The binder covers a stretch of β-strands, with neighbouring loops and part of a helix, on a lysozyme inhibitor LprI family protein from Brevundimonas nasdae. It is a 72-residue minibinder that lays its first helix along this surface, with a little support from its second. Nothing here was measured: all structures and outcomes are computed predictions.

Target: MSLMSRLALAALLSLPAGMATAQSAPQAADCSRATQPMDRAICTTPDLRRLDQSIATAYRRLLADLDRNGAAALRDDQRVFINARNRAAAGRTGAELITELRGWLGERAKTLNSLLANPNDGLVGHWVNINGEIDVVQWASGVLTFNANAVDPLGARWVCDADGDGEWTGENEGTLEVKTGEDTSRWSLVISRKGDTLQVQERHVSGDRSIPYCGLNGGLSGTYFRVDPLTLERN

Starting binder: MDKDLYQLYFMKRKIKRKIYAIFTLMKRIKDNGGDDEDEIKLLEKLIKQLPEQIKEFIKKLKKYIKKIKKEK

Each candidate carries one mutation in the binder and is compared with the reference, the best design so far.

## Candidate 1: K30R

Binder K30, on the first helix, makes no lasting contact with the target. Does K30R improve the predicted fit at the interface?

Yes, modelled binding improves. Arginine forms a salt bridge with target E96, although it also comes near the positive R92. Its longer reach and broad charged tip probably make the pairing possible. K30R enters the reference.

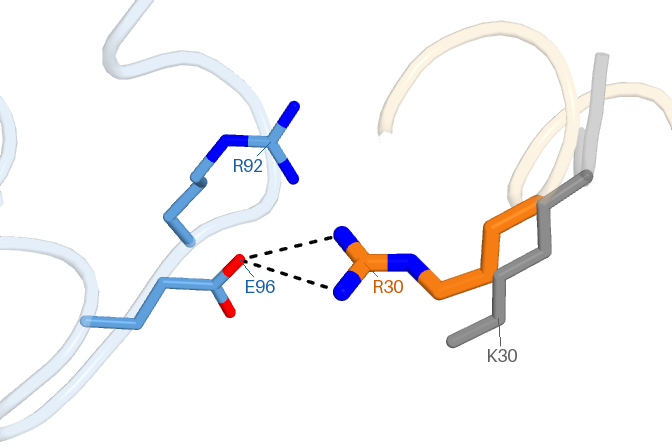
K30R beside target R92 and E96, with the old side chain gray, the new one orange and target residues blue. In every panel, a dashed line is a polar contact in that particular model; the text counts only contacts that most of the models share.

## Candidate 2: R28F

Binder R28 rests against target loop residues G155 and R157. True or false: R28F would cost the binder some predicted binding.

True, and the loss is large. Phenylalanine keeps the G155 contact but leaves R157, and binder K3 loses touch with target V137 and W139. A rigid, nonpolar ring may be a poor match for this loop and its polar backbone. R28 stays.

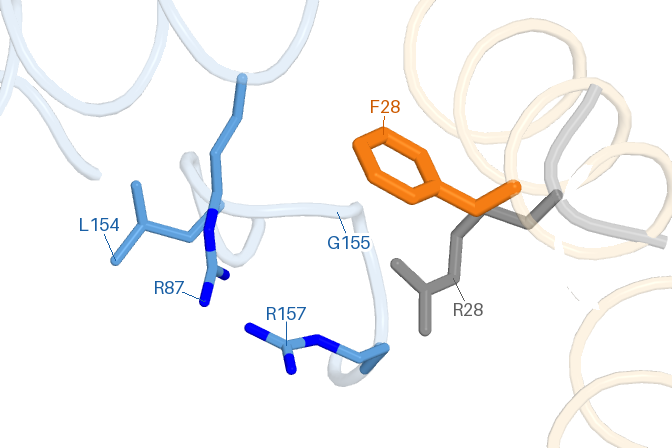
R28F with target L154, G155 and R157.

## Candidate 3: A21E

Binder A21, midway along the first helix, sits against target V151. What is the expected affinity change for A21E?

A large decrease. The model cannot place this candidate reliably, so there are no new contacts to interpret. A larger, charged side chain plausibly has no room against this nonpolar patch. The mutation is dropped.

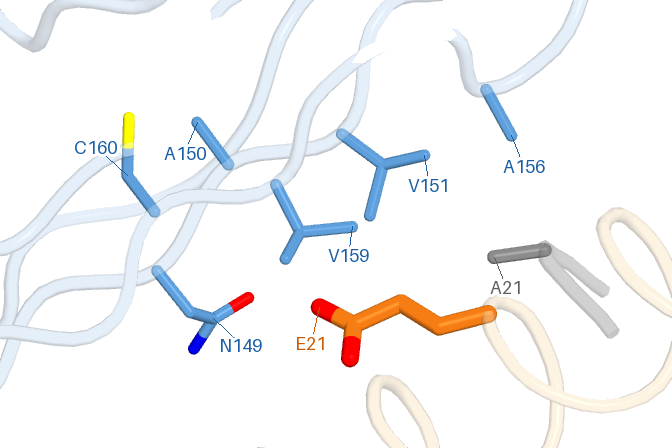
A21E near target V151, A156 and V159.

## Candidate 4: K12E

Binder K12 forms a salt bridge with E233, near the target's C-terminus. Does K12E make the modelled interface more complementary?

No, predicted binding is much worse. The glutamate now sits near the equally negative E233, and binder K16 also loses its salt bridge with target E107. Turning attraction into repulsion is the likely cause. K12 is kept.

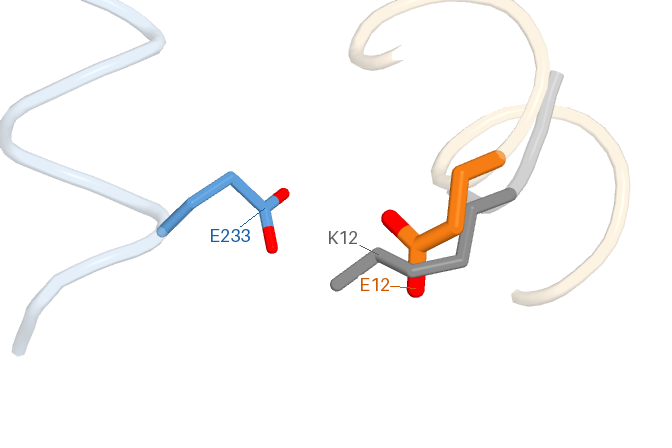
K12E and target E233.

## Candidate 5: R13K

Binder R13 hydrogen-bonds to target H126, lies against E133 and L232, and forms salt bridges with E133 and E233. True or false: R13K would give up some computed binding.

True, binding is predicted to fall. Of those contacts, lysine retains only the E133 salt bridge. The charge is the same, so arginine's advantage probably lies in its flat guanidinium group, which can engage several partners at once. The reference keeps R13.

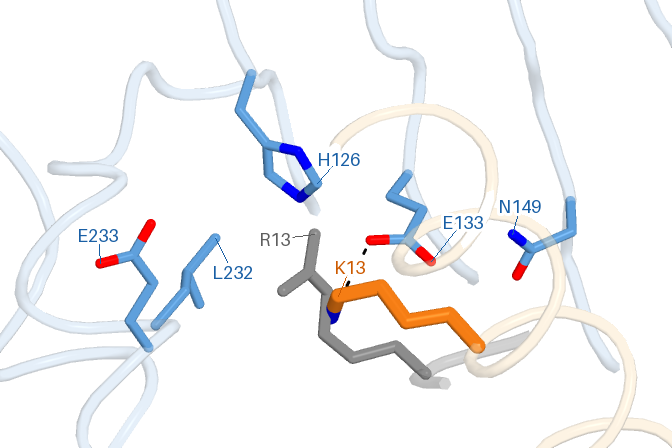
R13K among target H126, E133, L232 and E233.

## Candidate 6: R17Y

Binder R17 lies across target G132, E133, A150 and V151, with a salt bridge to E133 and a hydrogen bond to N149. How is affinity expected to change with R17Y?

It increases. Tyrosine covers the same residues, rests against N149 and hydrogen-bonds to E133. The binder also shifts, bringing its Y6 to target V137, W139 and N147. The ring may suit this patch of small side chains while the hydroxyl preserves a polar link, though the shift could contribute too. R17Y joins K30R in the reference.

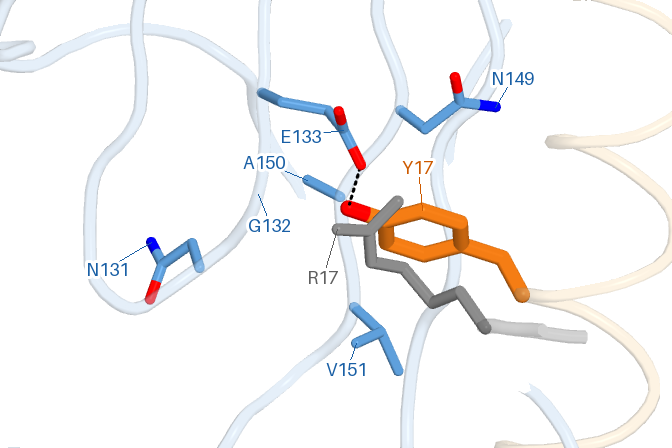
R17Y with target G132, E133, N149, A150 and V151.

## Candidate 7: K16R

Binder K16 now only grazes target E133. Does K16R give a better predicted fit?

No, modelled binding is essentially unchanged. Arginine does form a salt bridge with E133, but that glutamate already has a partner in binder Y17, and another may add little. The reference stands.

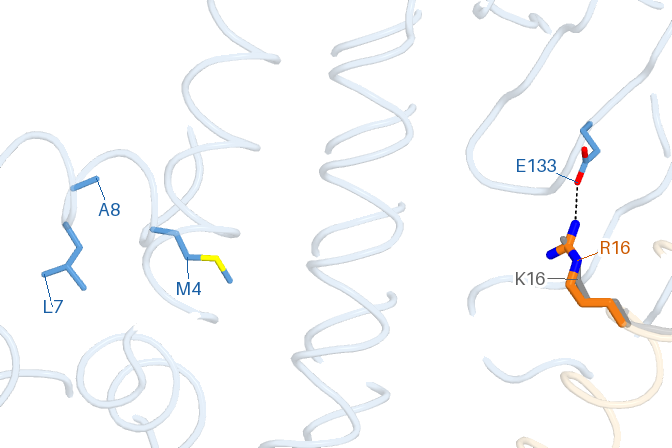
K16R beside target E133.

## Candidate 8: F10I

Binder F10 spreads over target strand residues N147, N149, D161, A162 and D163. True or false: F10I would weaken predicted binding.

False; it stays about the same. Isoleucine reaches only N147, but binder K14 gains salt bridges with target D161 and D163, which may offset the smaller footprint. With no clear gain, F10 remains.

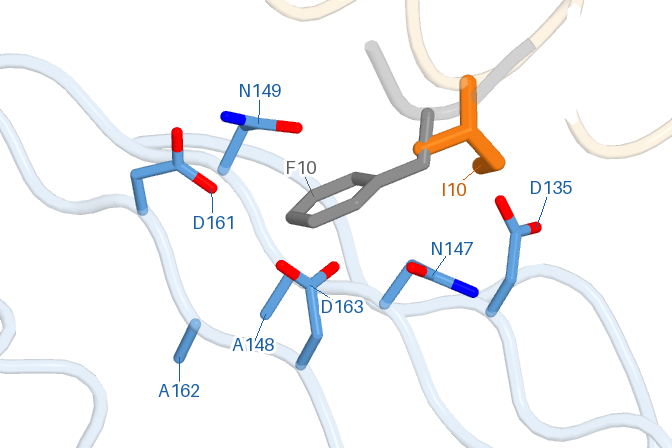
F10I with target N147, N149, D161, A162 and D163.

## Candidate 9: Y9F

Binder Y9 brushes target E233. What affinity change is expected from Y9F?

None to speak of. Without the hydroxyl, the ring has no consistent contact with the target, which suggests that the faint one contributed little. The mutation is not carried forward.

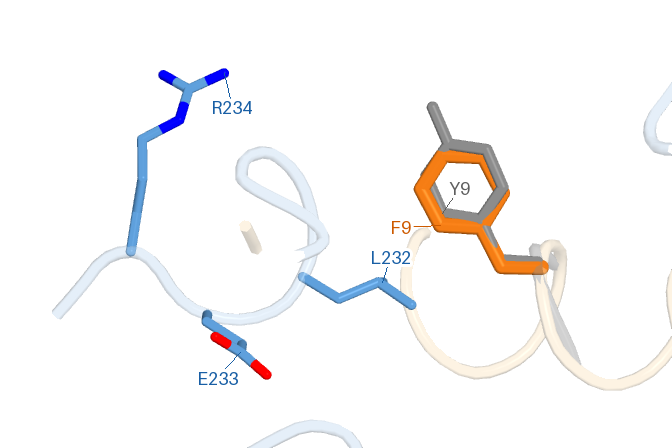
Y9F near target L232, E233 and R234.

## Candidate 10: Y9M

The reference still has Y9, in light contact with target E233. Does Y9M improve complementarity in the model?

No, predicted binding holds level. Methionine just reaches target D135, and binder Y6 picks up target F146. Tyrosine, phenylalanine and methionine all fare alike, so position 9 appears peripheral. Y9 stays.

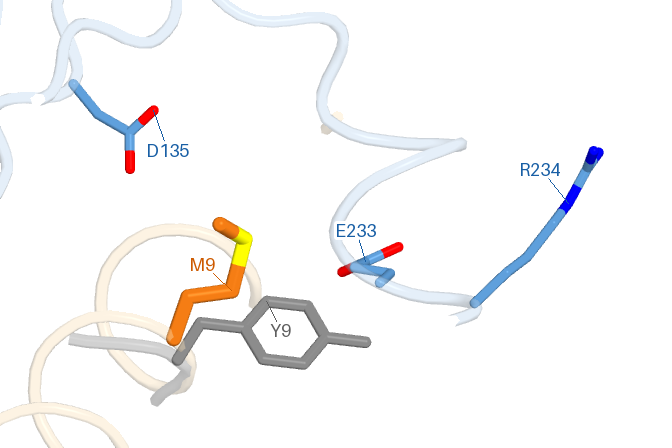
Y9M with target D135 and E233.

## Candidate 11: K3A

Binder K3, at the start of the first helix, leans on target W139. True or false: K3A would cost the binder predicted affinity.

True, a great deal of it. Alanine still touches W139, so the contacts do not explain the size of the drop. Lysine's long chain and positive charge can both interact well with an aromatic ring, which is one possible reason. K3 is retained.

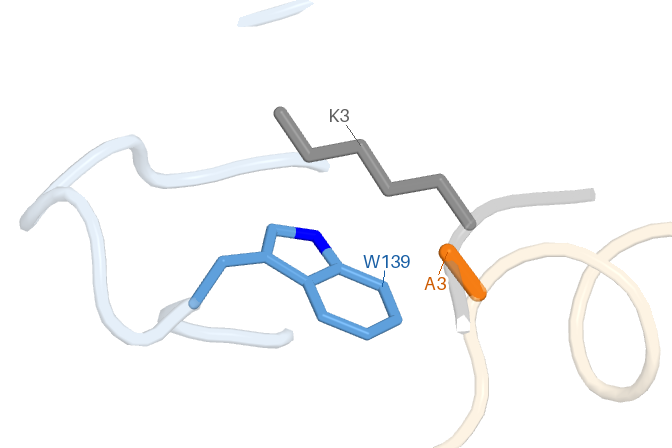
K3A against target W139.

## Candidate 12: R28Q

Binder R28 touches target G155 and R157, putting its charge close to the latter's. What is the expected effect of R28Q on affinity?

Almost none. Glutamine rests against G155 and hydrogen-bonds to its backbone, while binder E39 makes contact with R157. Taken with R28F, this suggests that the position needs a flexible polar side chain more than a charge. The reference is unchanged.

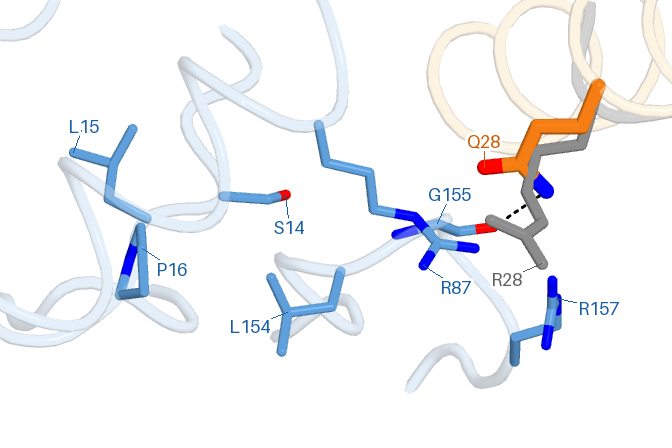
R28Q by target L154, G155 and R157.

## Candidate 13: Y6F

Binder Y6 lies against target D135, V137, W139, T145 and N147, with hydrogen bonds to D135 and N147. Does Y6F improve the computed fit?

Yes, predicted binding strengthens. Phenylalanine keeps those neighbours and adds F146. The hydroxyl's hydrogen bonds go, while the residue's own backbone bonds to N147. A plain ring may settle better into this partly hydrophobic site, with no hydroxyl to strip of water. Y6F is added to the reference.

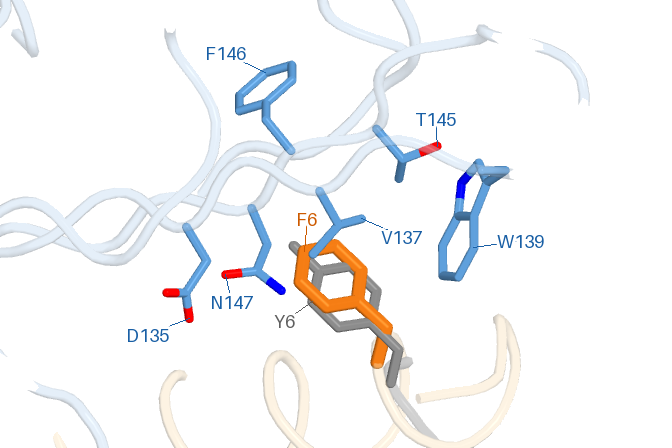
Y6F among target D135, V137, W139, T145, F146 and N147.

## Candidate 14: A21L

Binder A21 is in light contact with target V151, A156 and V159. True or false: A21L would reduce modelled binding.

True, and sharply. As with A21E, the model finds no dependable placement for the binder. Since a nonpolar replacement fares badly as well as a charged one, size is the likelier problem: the helix seems to pass too close to the target for either. A21 stays.

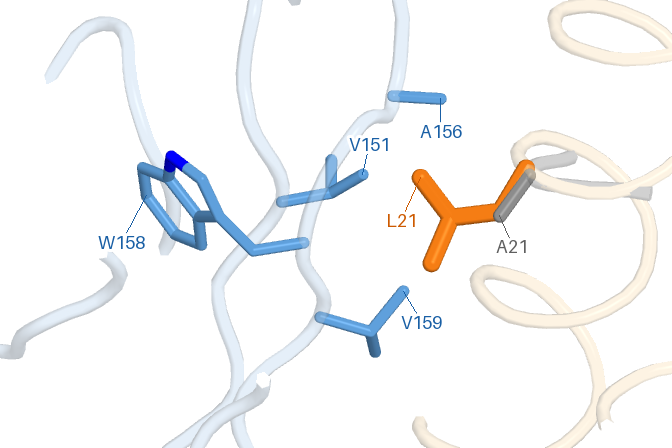
A21L laid onto the reference pose, with target V151, A156 and V159.

## Candidate 15: F10M

Binder F10 still covers target N147, N149 and D161 through D163. What change in affinity is expected for F10M?

A decrease. Methionine touches only N147, and binder F6 loses its hold on that residue, although binder K14 gains a salt bridge with target D161. Isoleucine gave up the same coverage without a clear penalty, albeit in an earlier reference, so lost area alone is not the explanation. The flexible methionine may support the helix less well. F10 is kept.

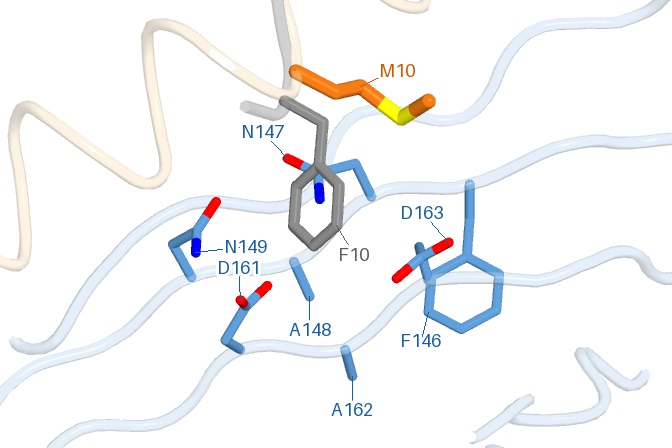
F10M with target N147, N149, D161, A162 and D163.

## Candidate 16: K16R

In the reference that includes Y6F, binder K16 has no persistent target contact. Does K16R improve the predicted interface here?

No, computed binding is about the same. Arginine again pairs with target E133 and also touches the terminal N235. A new salt bridge need not help, perhaps because it replaces good interactions with water. K16 remains.

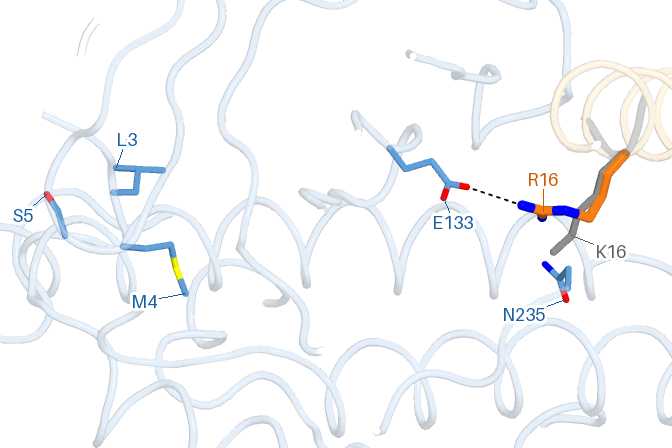
K16R with target E133 and N235.

## Candidate 17: Y20W

Binder Y20 rests on target V151. True or false: Y20W would sacrifice some predicted binding.

False; it is retained, with no clear gain. Tryptophan keeps V151 and extends to target W104, P153 and A156, while binder L25 also meets A156. There appears to be room for the larger ring, but the contacts do not show why it brings no benefit. Y20 stays.

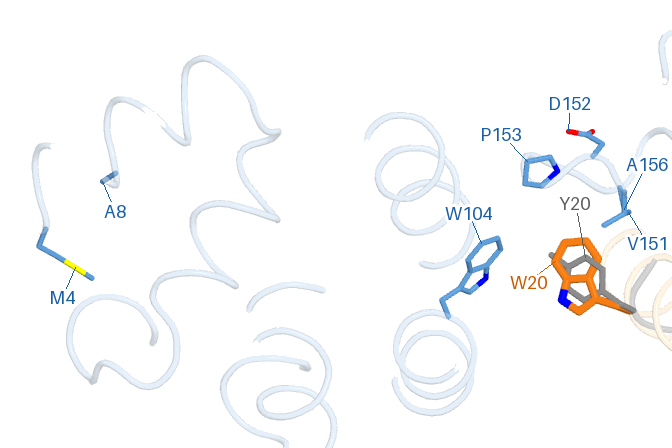
Y20W with target W104, V151, P153 and A156.

## The best design and what the target favors

The best design is Y6F+R17Y+K30R. It is predicted to bind far better than the starting binder, and its interface is modelled with confidence.

Final binder: MDKDLFQLYFMKRKIKYKIYAIFTLMKRIRDNGGDDEDEIKLLEKLIKQLPEQIKEFIKKLKKYIKKIKKEK

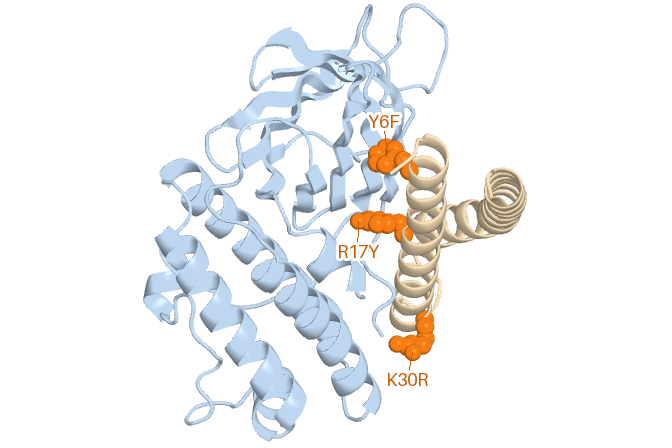
The final complex, with the target pale blue, the binder pale orange and the side chains that differ from the start as orange spheres.

The predictions favor a helix that lays aromatic rings on the target's strands. Binder position 6 prefers phenylalanine to tyrosine beside target V137, W139 and F146, and position 17 prefers tyrosine to arginine between target E133 and V151. Position 10, over target N147, accepts phenylalanine or isoleucine, while methionine does worse.

Long, positive side chains are favored at particular binder sites: lysine at 3 against target W139, arginine at 13 beside target E133 and D135, and arginine at 30 to reach target E96. Position 28 accepts arginine or glutamine against target G155, and position 21 appears to need a side chain as small as alanine.

The modelled outcomes argue against bulk at binder position 21, phenylalanine at 28, a negative charge at 12, and shortening K3 or R13. The mutations tried at 9, 16 and 20 make little predicted difference, even when they add contacts.